Reshaping a minibinder interface on a solute-binding protein

The surface this binder covers combines a β-strand with neighbouring helices and loops, and mixes hydrophobic and charged side chains. It belongs to a solute-binding protein family 3/N-terminal domain-containing protein from an Acidobacteriota bacterium, and the sequence may be just one domain of it.

Target: MRRLLGMLLLVAAPFYSTHRARACGDKLLILGRPLHFRSRPASILAYAPPGSALEPMLASQQWTTAIAKGRHRVIVILTPERLFQVLKAERFDLILVAWAEATESPARVAGTSFPAVVVPVVANVSRENFRNAEKQYGVAIKSTGKSGEYLSEIDRAVGLHDLRMEAAARGKKNQNRGS

Starting binder, 77 residues: PPPSPFAAALARAALAARQRDPDRREFRFEATVKGPDGDRRFEARARLKDGHLRIDVTEIDKNGERAEMIFDLPPPQ

The two are predicted to dock like this:
């Protein structure tokens, strides 16, 4: 019943609520068409050592189109030593890594980069592989996507980053009061 | 494993541009990278940061859309 409210009654009230690709696309998993607020431009670190699944994606026109449309700032880092050095000195909203390497990289990255969101890039996309990466990290990007898909997943990842910032701020207040 | 052809081409172009004016801390150059869909042209600006080349790359597609990415590359040595 609550799902039907989101789905049908809103369609009747509100063409101003607005859009479009049916189902959902990059949107919240609410059926029907709510207002969509595009996330802010993000600072993105892409960790792409030689041979990583990120290389063809970063060079693709679909990726560069998405970055231009979203006005995102992307920096590409090629070695683990430089990755660690840069993460100490600079802040990023998102960190893209190949999913195949994410199990070793996330621990080092997570320990030095909070609240940045680690976004796995999945090369050999099967439904199972992508779903597993998304379950593990909350968000994932297909290496061979279209620009709209890249924009959508980046928007989701920025949203997740902002939720982490809110939760951290809330936990800090509780910690200061609870003891 | 060897660097990607894209990163290698950017590094070679940056080195050549730096050799023309080695006292500059920031310099501009152009790069063309061959790909399976033809040549892609890039305007670039390089600077040193922490002993690395940071190359700010702008690609302009045929529709005039601009995409910018920064490549942080080790110096060639």
């Amino acid at each position: 019943m609550r799902r039907l409210l989101g789905m049908l009654l809103l369609v009747a009230a509100p063409f101003y609520s607005t859009h479009r690709a049916r189902a959902c696309g990059d949107k919240l998993l609410i059926l029907g068409r709510p207002l969509h607020f595009r996330s802010r431009p993000a600072s993105i670190l892409a960790y792409a050592p030689p041979g990583s699944a990120l290389e063809p994606m970063l060079a693709s026109q679909q990726w560069t189109t998405a970055i231009a449309k979203g006005r995102h700032r992307v920096i590409v880092i090629l070695t683990p030593e430089r990755l660690f050095q840069v993460l100490k000195a600079e802040r990023f909203d998102l960190i893209l890594v190949a999913w195949a390497e994410a199990t070793e990289s996330p621990a080092r990255v997570a320990g030095t980069s909070f609240p940045a969101v680690v976004v796995p890039v999945v090369a050999n996309v099967s439904r199972e592989n992508f779903r597993n990466a998304e379950k593990q990290y909350g968000v994932a990007i297909k290496s061979t996507g279209k620009s709209g898909e890249y924009l959508s997943e980046i928007d989701r990842a920025v949203g997740l980053h902002d939720l982490r910032m809110e939760a951290a701020a809330r936990g800090k207040k509780n910690q200061n009061r609870g003891s | 494993p060897p660097p990607s052809p894209f990163a290698a081409a950017l590094a070679r172009a940056a080195l050549a541009a730096r050799q023309r004016d080695p006292d500059r801390r920031e310099f501009r150059f152009e790069a063309t990278v061959k790909g399976p869909d033809g040549d892609r042209r890039f305007e670039a600006r390089a600077r040193l940061k922490d002993g690395h080349l940071r190359i700010d790359v702008t690609e302009i597609d045929k529709n005039g859309e601009r995409a910018e990415m920064i490549f942080d590359l080790p110096p060639p040595q």

All structures and all shifts in binding described here come from computation, with none measured at the bench. At the start, the binder's fourth strand pairs with the target strand running from V74 to I77. Each mutant is built from and compared with the parent, meaning the best design so far. Replacements are always in the binder.

Mutant 1. The replacements are R to L at position 40 and K to E at position 49, both in the second strand. R40 hydrogen-bonds to the backbone of target A59, while the backbone of K49 bonds to target R82. The modelled interface deteriorates severely, and no reliable binding arrangement emerges. Leucine's side chain cannot donate a hydrogen bond, which may matter, but the charge reversal at 49 could also contribute.

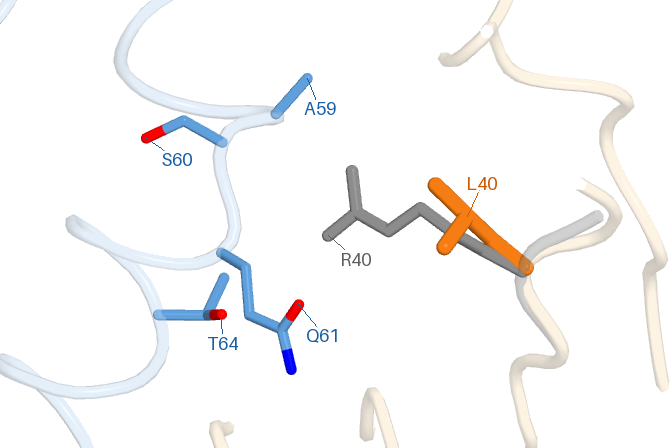
R to L at position 40, overlaid on the parent's pose near target A59, S60, Q61 and T64, with the old side chain gray, the new one orange and target residues blue. Each close-up shows one of several predicted models, with close polar atoms joined by dashes; a bond that most other predictions lack is treated as absent in the text.

Mutant 2. The fourth strand takes E to R at position 68 and M to Q at position 69. E68 only grazes target I67 and H72, whereas M69 rests against target L58 and V74. The modelled interface improves, and this mutant becomes the parent. In a shifted pose, Q69 keeps the V74 contact and hydrogen-bonds to target W63 and the backbone of L58, while R68 stays peripheral. Glutamine probably helps by offering methionine's reach with a polar tip, though the two replacements are not tested apart.

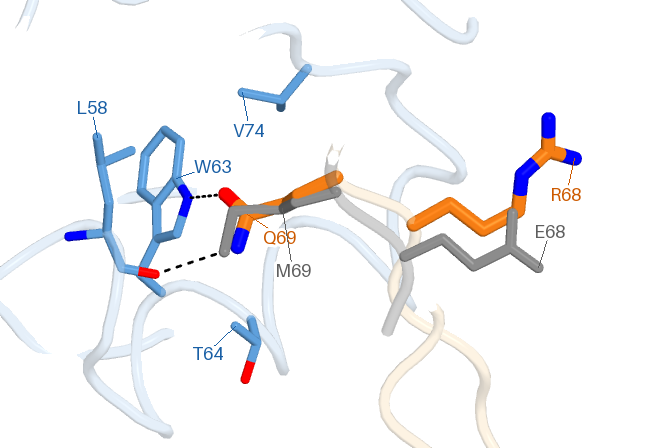
M to Q at position 69 and E to R at position 68, with target L58, W63, T64 and V74.

Mutant 3. Here the changes are R to G at position 40 and F to I at position 71. In this parent, R40 bonds to the target's A59 backbone and lies against its Q61, and F71 packs against target V76. A steep deterioration of the modelled interface follows. The binder shifts, G40 makes no lasting contact, and I71 only brushes target V76 and L78. Binder R54 also comes near the like-charged target R73. Both new residues seem too short to do their predecessors' work.

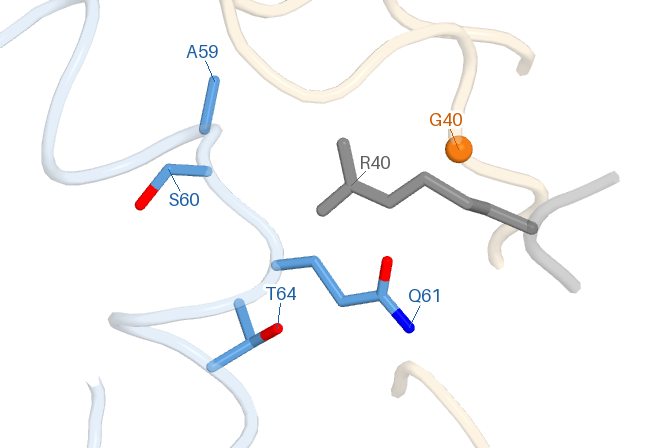
R to G at position 40, with target A59, S60, Q61 and T64.

Mutant 4. This mutant combines R to W at position 40, R to T at 54, E to D at 59 and A to S at 67. On the target, R40 holds A59 and Q61, and R54 touches I75 and forms a salt bridge with E90, despite lying near the positive R82. Binder E59 hydrogen-bonds to target T64, and A67 sits against target T64 and A68. The modelled interface deteriorates so far that the binder cannot be placed with confidence. Several polar links are disturbed at once, so no single cause stands out.

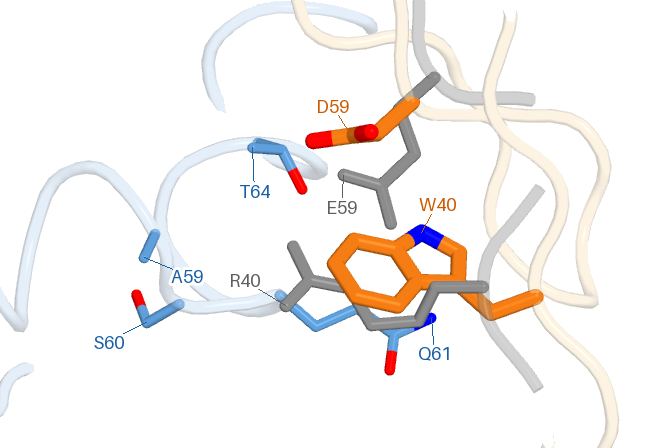
R to W at position 40 and E to D at position 59, overlaid on the parent's pose near target A59, S60, Q61 and T64.

Mutant 5. The third strand receives H to V at position 52 and D to N at position 61. H52 leans on target R82, and D61 has no consistent target contact. With this pair the modelled interface improves, and both are carried forward. V52 still meets R82, and N61 stays clear of the target. Binder E59 gains packing against target T64, and A67 against target I67, while R82 loses its salt bridge to binder D50 and its packing with D72. Valine suits β-strands and may steady the sheet, but the contacts offer no clear explanation.

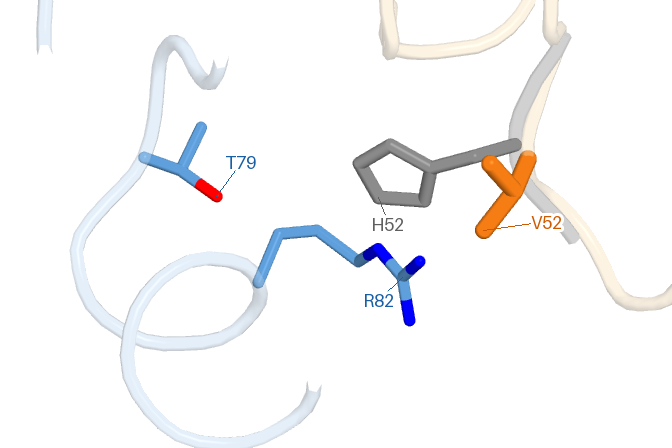
H to V at position 52, with target T79 and R82.

Mutant 6. The replacements are N to D at position 61, R to S at 66, L to M at 73 and P to L at 74. N61 is away from the target, R66 skims target A68, L73 packs against target L78, and P74 just reaches that same leucine. The modelled interface deteriorates. M73 keeps the L78 contact, and L74 meets target R82 and bonds through its backbone to target T79. However, the pose moves, and binder P1 and E59 lose their packing on target P50 and T64. The local gains apparently fail to pay for changes elsewhere.

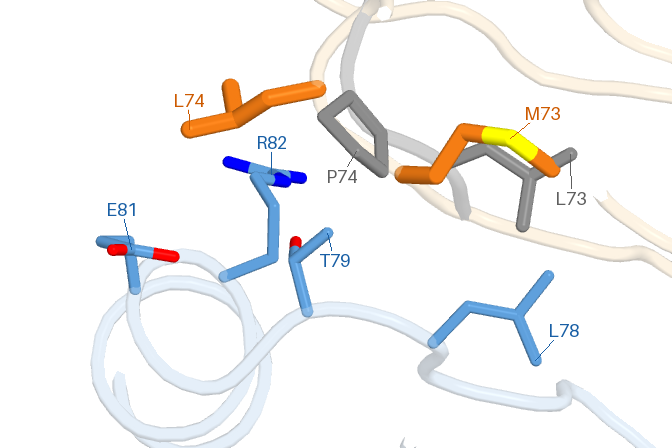
P to L at position 74 and L to M at position 73, with the parent overlaid on the new pose near target L78, T79, E81 and R82.

Mutant 7. Next come V to D at position 52 and E to W at position 65. V52 lies against target R82, and E65 lightly touches target A68 and K69. Here the modelled interface deteriorates sharply. D52 does form a salt bridge with R82, and W65 packs against target T65 and K69, but the binder shifts and loses packing on target P50, T64 and I67. Aspartate is a poor strand former and tryptophan is bulky, so either might unsettle the fit.

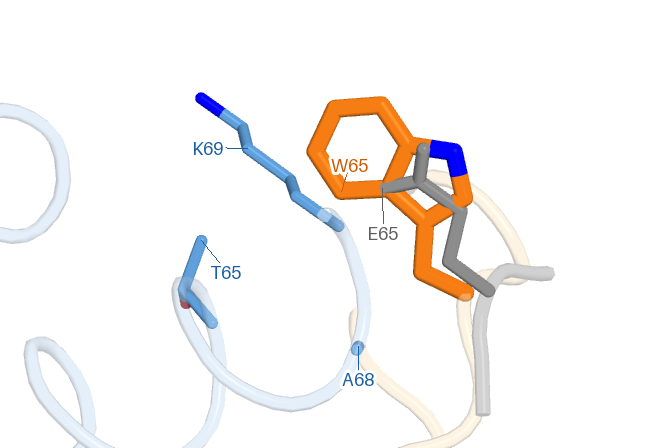
E to W at position 65, with target T65, A68 and K69.

Mutant 8. This one carries P to S at position 2, P to I at 3, A to I at 7 and I to L at 70. In the N-terminal loop, P2 grazes target P50, and P3 grazes target P50, E55 and L78. A7, in the first helix, has no stable contact. I70 pairs its backbone with target V74 and V76 and packs against I75. The result is an improved modelled interface and a new parent. I3 packs against target E55, V76 and L78 and bonds to E55 through its backbone, plausibly using the amide hydrogen that proline lacks. L70 preserves the strand pairing, and S2 and I7 make little or no contact. Binder S4, F6 and E59 lose some packing as the pose adjusts. I3 is the likeliest contributor, although it is not isolated.

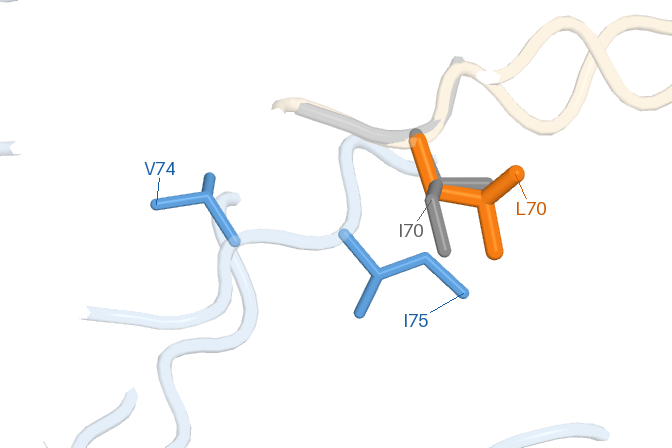
I to L at position 70, with target V74 and I75.

Mutant 9. The pair here is R to N at position 40 and F to L at position 71. R40 engages target A59 and Q61, and F71 covers target V76. The modelled interface deteriorates heavily, leaving no dependable pose. Asparagine can donate hydrogen bonds but may not reach far enough, and leucine offers less surface than the phenyl ring.

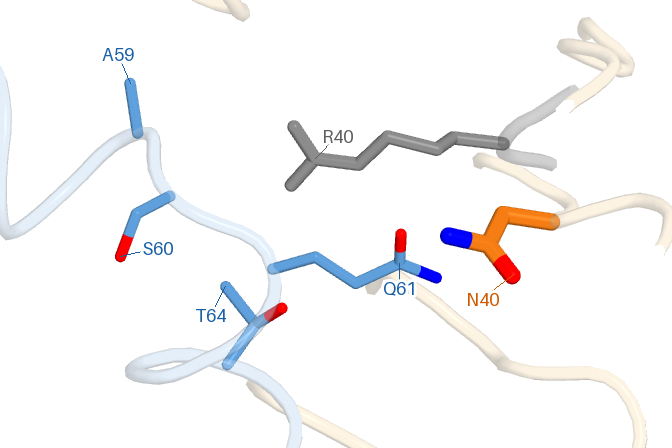
R to N at position 40, overlaid on the parent's pose near target A59, S60, Q61 and T64.

Mutant 10. The changes are S to Y at position 2, S to N at 4, F to W at 71 and D to G at 72. Both serines skim target E55, and S4 also skims target A59. F71 rests on target V76, while D72 pairs with the V76 backbone, touches target I77 and forms a salt bridge with R82. Deterioration of the modelled interface is severe, with no trustworthy placement. Glycine removes the charge and may loosen the paired strand, while tryptophan may not fit where phenylalanine does.

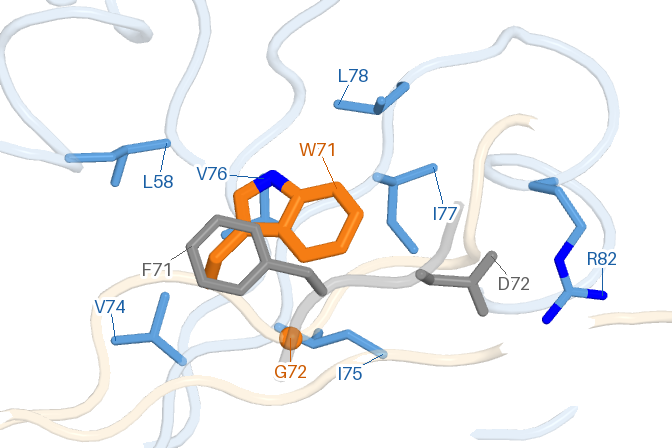
D to G at position 72 and F to W at position 71, overlaid on the parent's pose near target L58, V74 to L78 and R82.

Mutant 11. This mutant has R to V at position 40, E to D at 59, A to I at 67 and L to I at 70. On the target, R40 bonds to A59, E59 bonds to T64, A67 nestles against T64, I67 and A68, and L70 pairs with V74 and V76. The modelled interface deteriorates greatly, and the binder's position is uncertain. Earlier parents had isoleucine at 70, so suspicion falls more on the lost arginine, the shortened acid or crowding at 67.

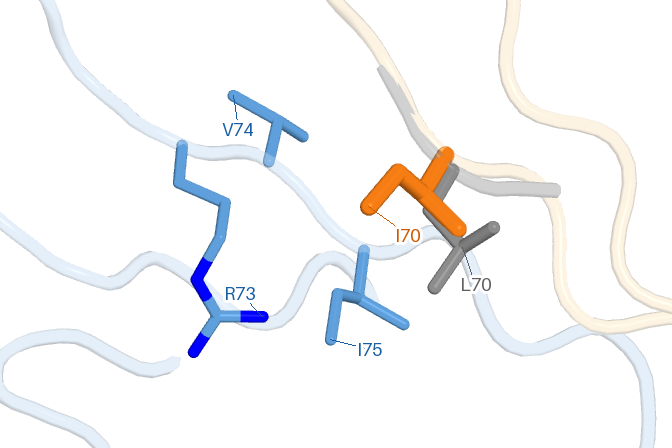
L to I at position 70, overlaid on the parent's pose near target R73, V74 and I75.

Mutant 12. The replacements are R to K at position 40 and P to E at position 74. R40 contacts target A59 and Q61, and P74 now packs against target L78. The modelled interface deteriorates. In the shifted pose, K40 loses the A59 bond and only brushes Q61, suggesting that a positive charge cannot stand in for arginine's guanidinium group. E74 touches target R82 but sits near the negative target E81, and binder I3 loses its packing on target V76.

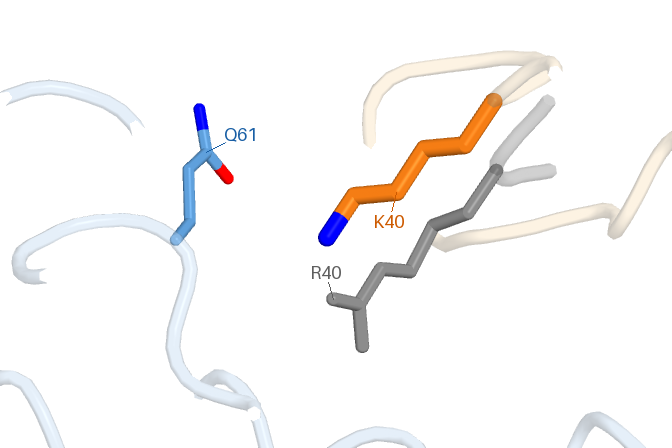
R to K at position 40, with the parent overlaid on the new pose near target Q61.

Mutant 13. R to K at position 40 is joined by R to M at 66, A to Q at 67 and D to G at 72. R40 holds target A59 and Q61, R66 grazes target A68, A67 fits against the helix bearing target T64, and D72 links to target V76, I77 and R82. This time the modelled interface deteriorates drastically, and no convincing complex forms. The drop exceeds that of mutant 12, perhaps because the R82 salt bridge is removed or glutamine crowds the helix.

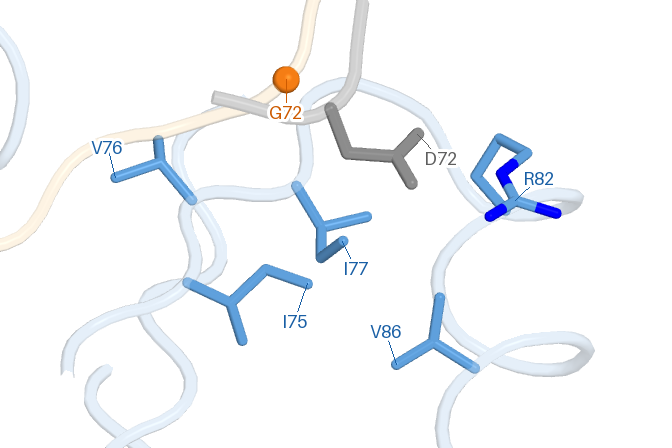
D to G at position 72, overlaid on the parent's pose near target I75, V76, I77, R82 and V86.

Mutant 14. L to I at position 70 is paired with P to E at position 74. L70 bonds to the target strand and packs against its I75, while P74 meets target L78. The modelled interface is essentially unchanged, and the parent stays. I70 keeps the same contacts and E74 moves onto target R82, though binder I3 loses packing on target E55 and V76. Since glutamate at 74 is tolerated here, lysine at 40 is the likelier cause of mutant 12's decline.

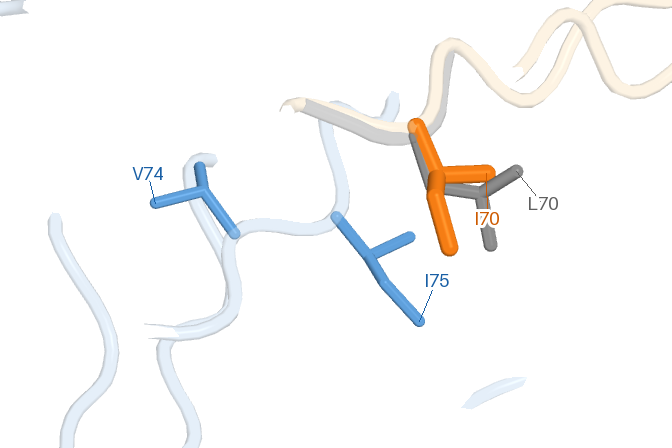
L to I at position 70, with the parent overlaid on the new pose near target V74 and I75.

Mutant 15. The changes are E to D at position 59 and E to G at position 65. Binder E59 hydrogen-bonds to target T64, and E65 skirts target A68 and K69. The modelled interface deteriorates by a wide margin. Yet D59 keeps the bond and also packs against T64, while G65 still grazes A68. The pose shifts and binder I3 loses its packing on target V76, but these small contact changes do not account for so large a drop.

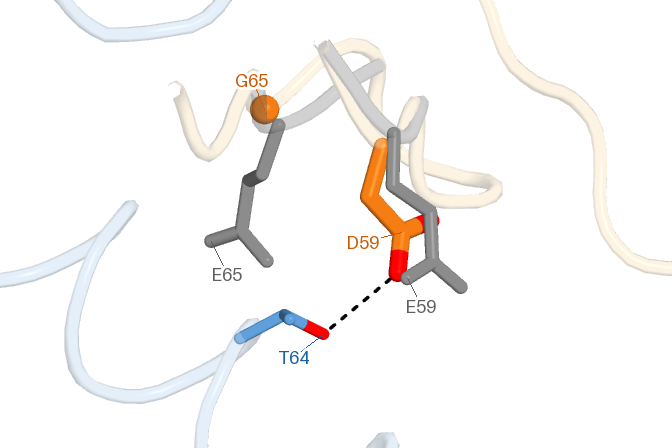
E to D at position 59 and E to G at position 65, with the parent overlaid on the new pose near target T64.

The best design overall is mutant 8, which also carries the replacements of mutants 2 and 5. Its interface is confidently modelled and is predicted to be much better than the starting one.

Final binder: PSISPFIAALARAALAARQRDPDRREFRFEATVKGPDGDRRFEARARLKDGVLRIDVTEINKNGERARQLFDLPPPQ

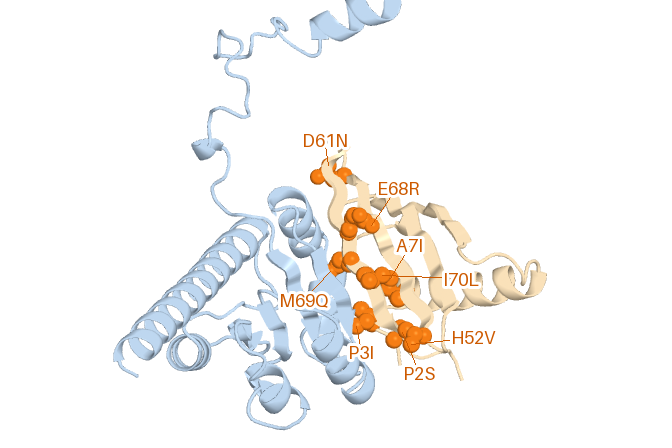
The whole final complex, with the target pale blue, the binder pale orange and side chains that differ from the start as orange spheres.

For this target, the predictions favor a binder strand that pairs with target V74 and V76 through positions 70 and 72, with leucine or isoleucine at 70. They favor hydrophobic cover for target V76 and L78 from binder I3, F71 and L73. Polar anchors surround this core: binder R40 reaches the backbone of target A59, Q69 bonds to target L58 and W63, and E59 bonds to target T64. Binder D72 and R54 form salt bridges with target R82 and E90. A small alanine at 67 fits against the target helix, and an uncharged valine at 52 sits beside target R82.

The predictions argue against replacing binder R40, even with lysine, and against resizing F71 or A67, shortening E59, replacing E65, or using glycine at 72 or aspartate at 52. Each of these was tried only alongside other replacements, so they are cautions rather than isolated effects. An added salt bridge or packing contact is no guarantee of a better modelled interface, especially when the rest of the binder moves as it forms.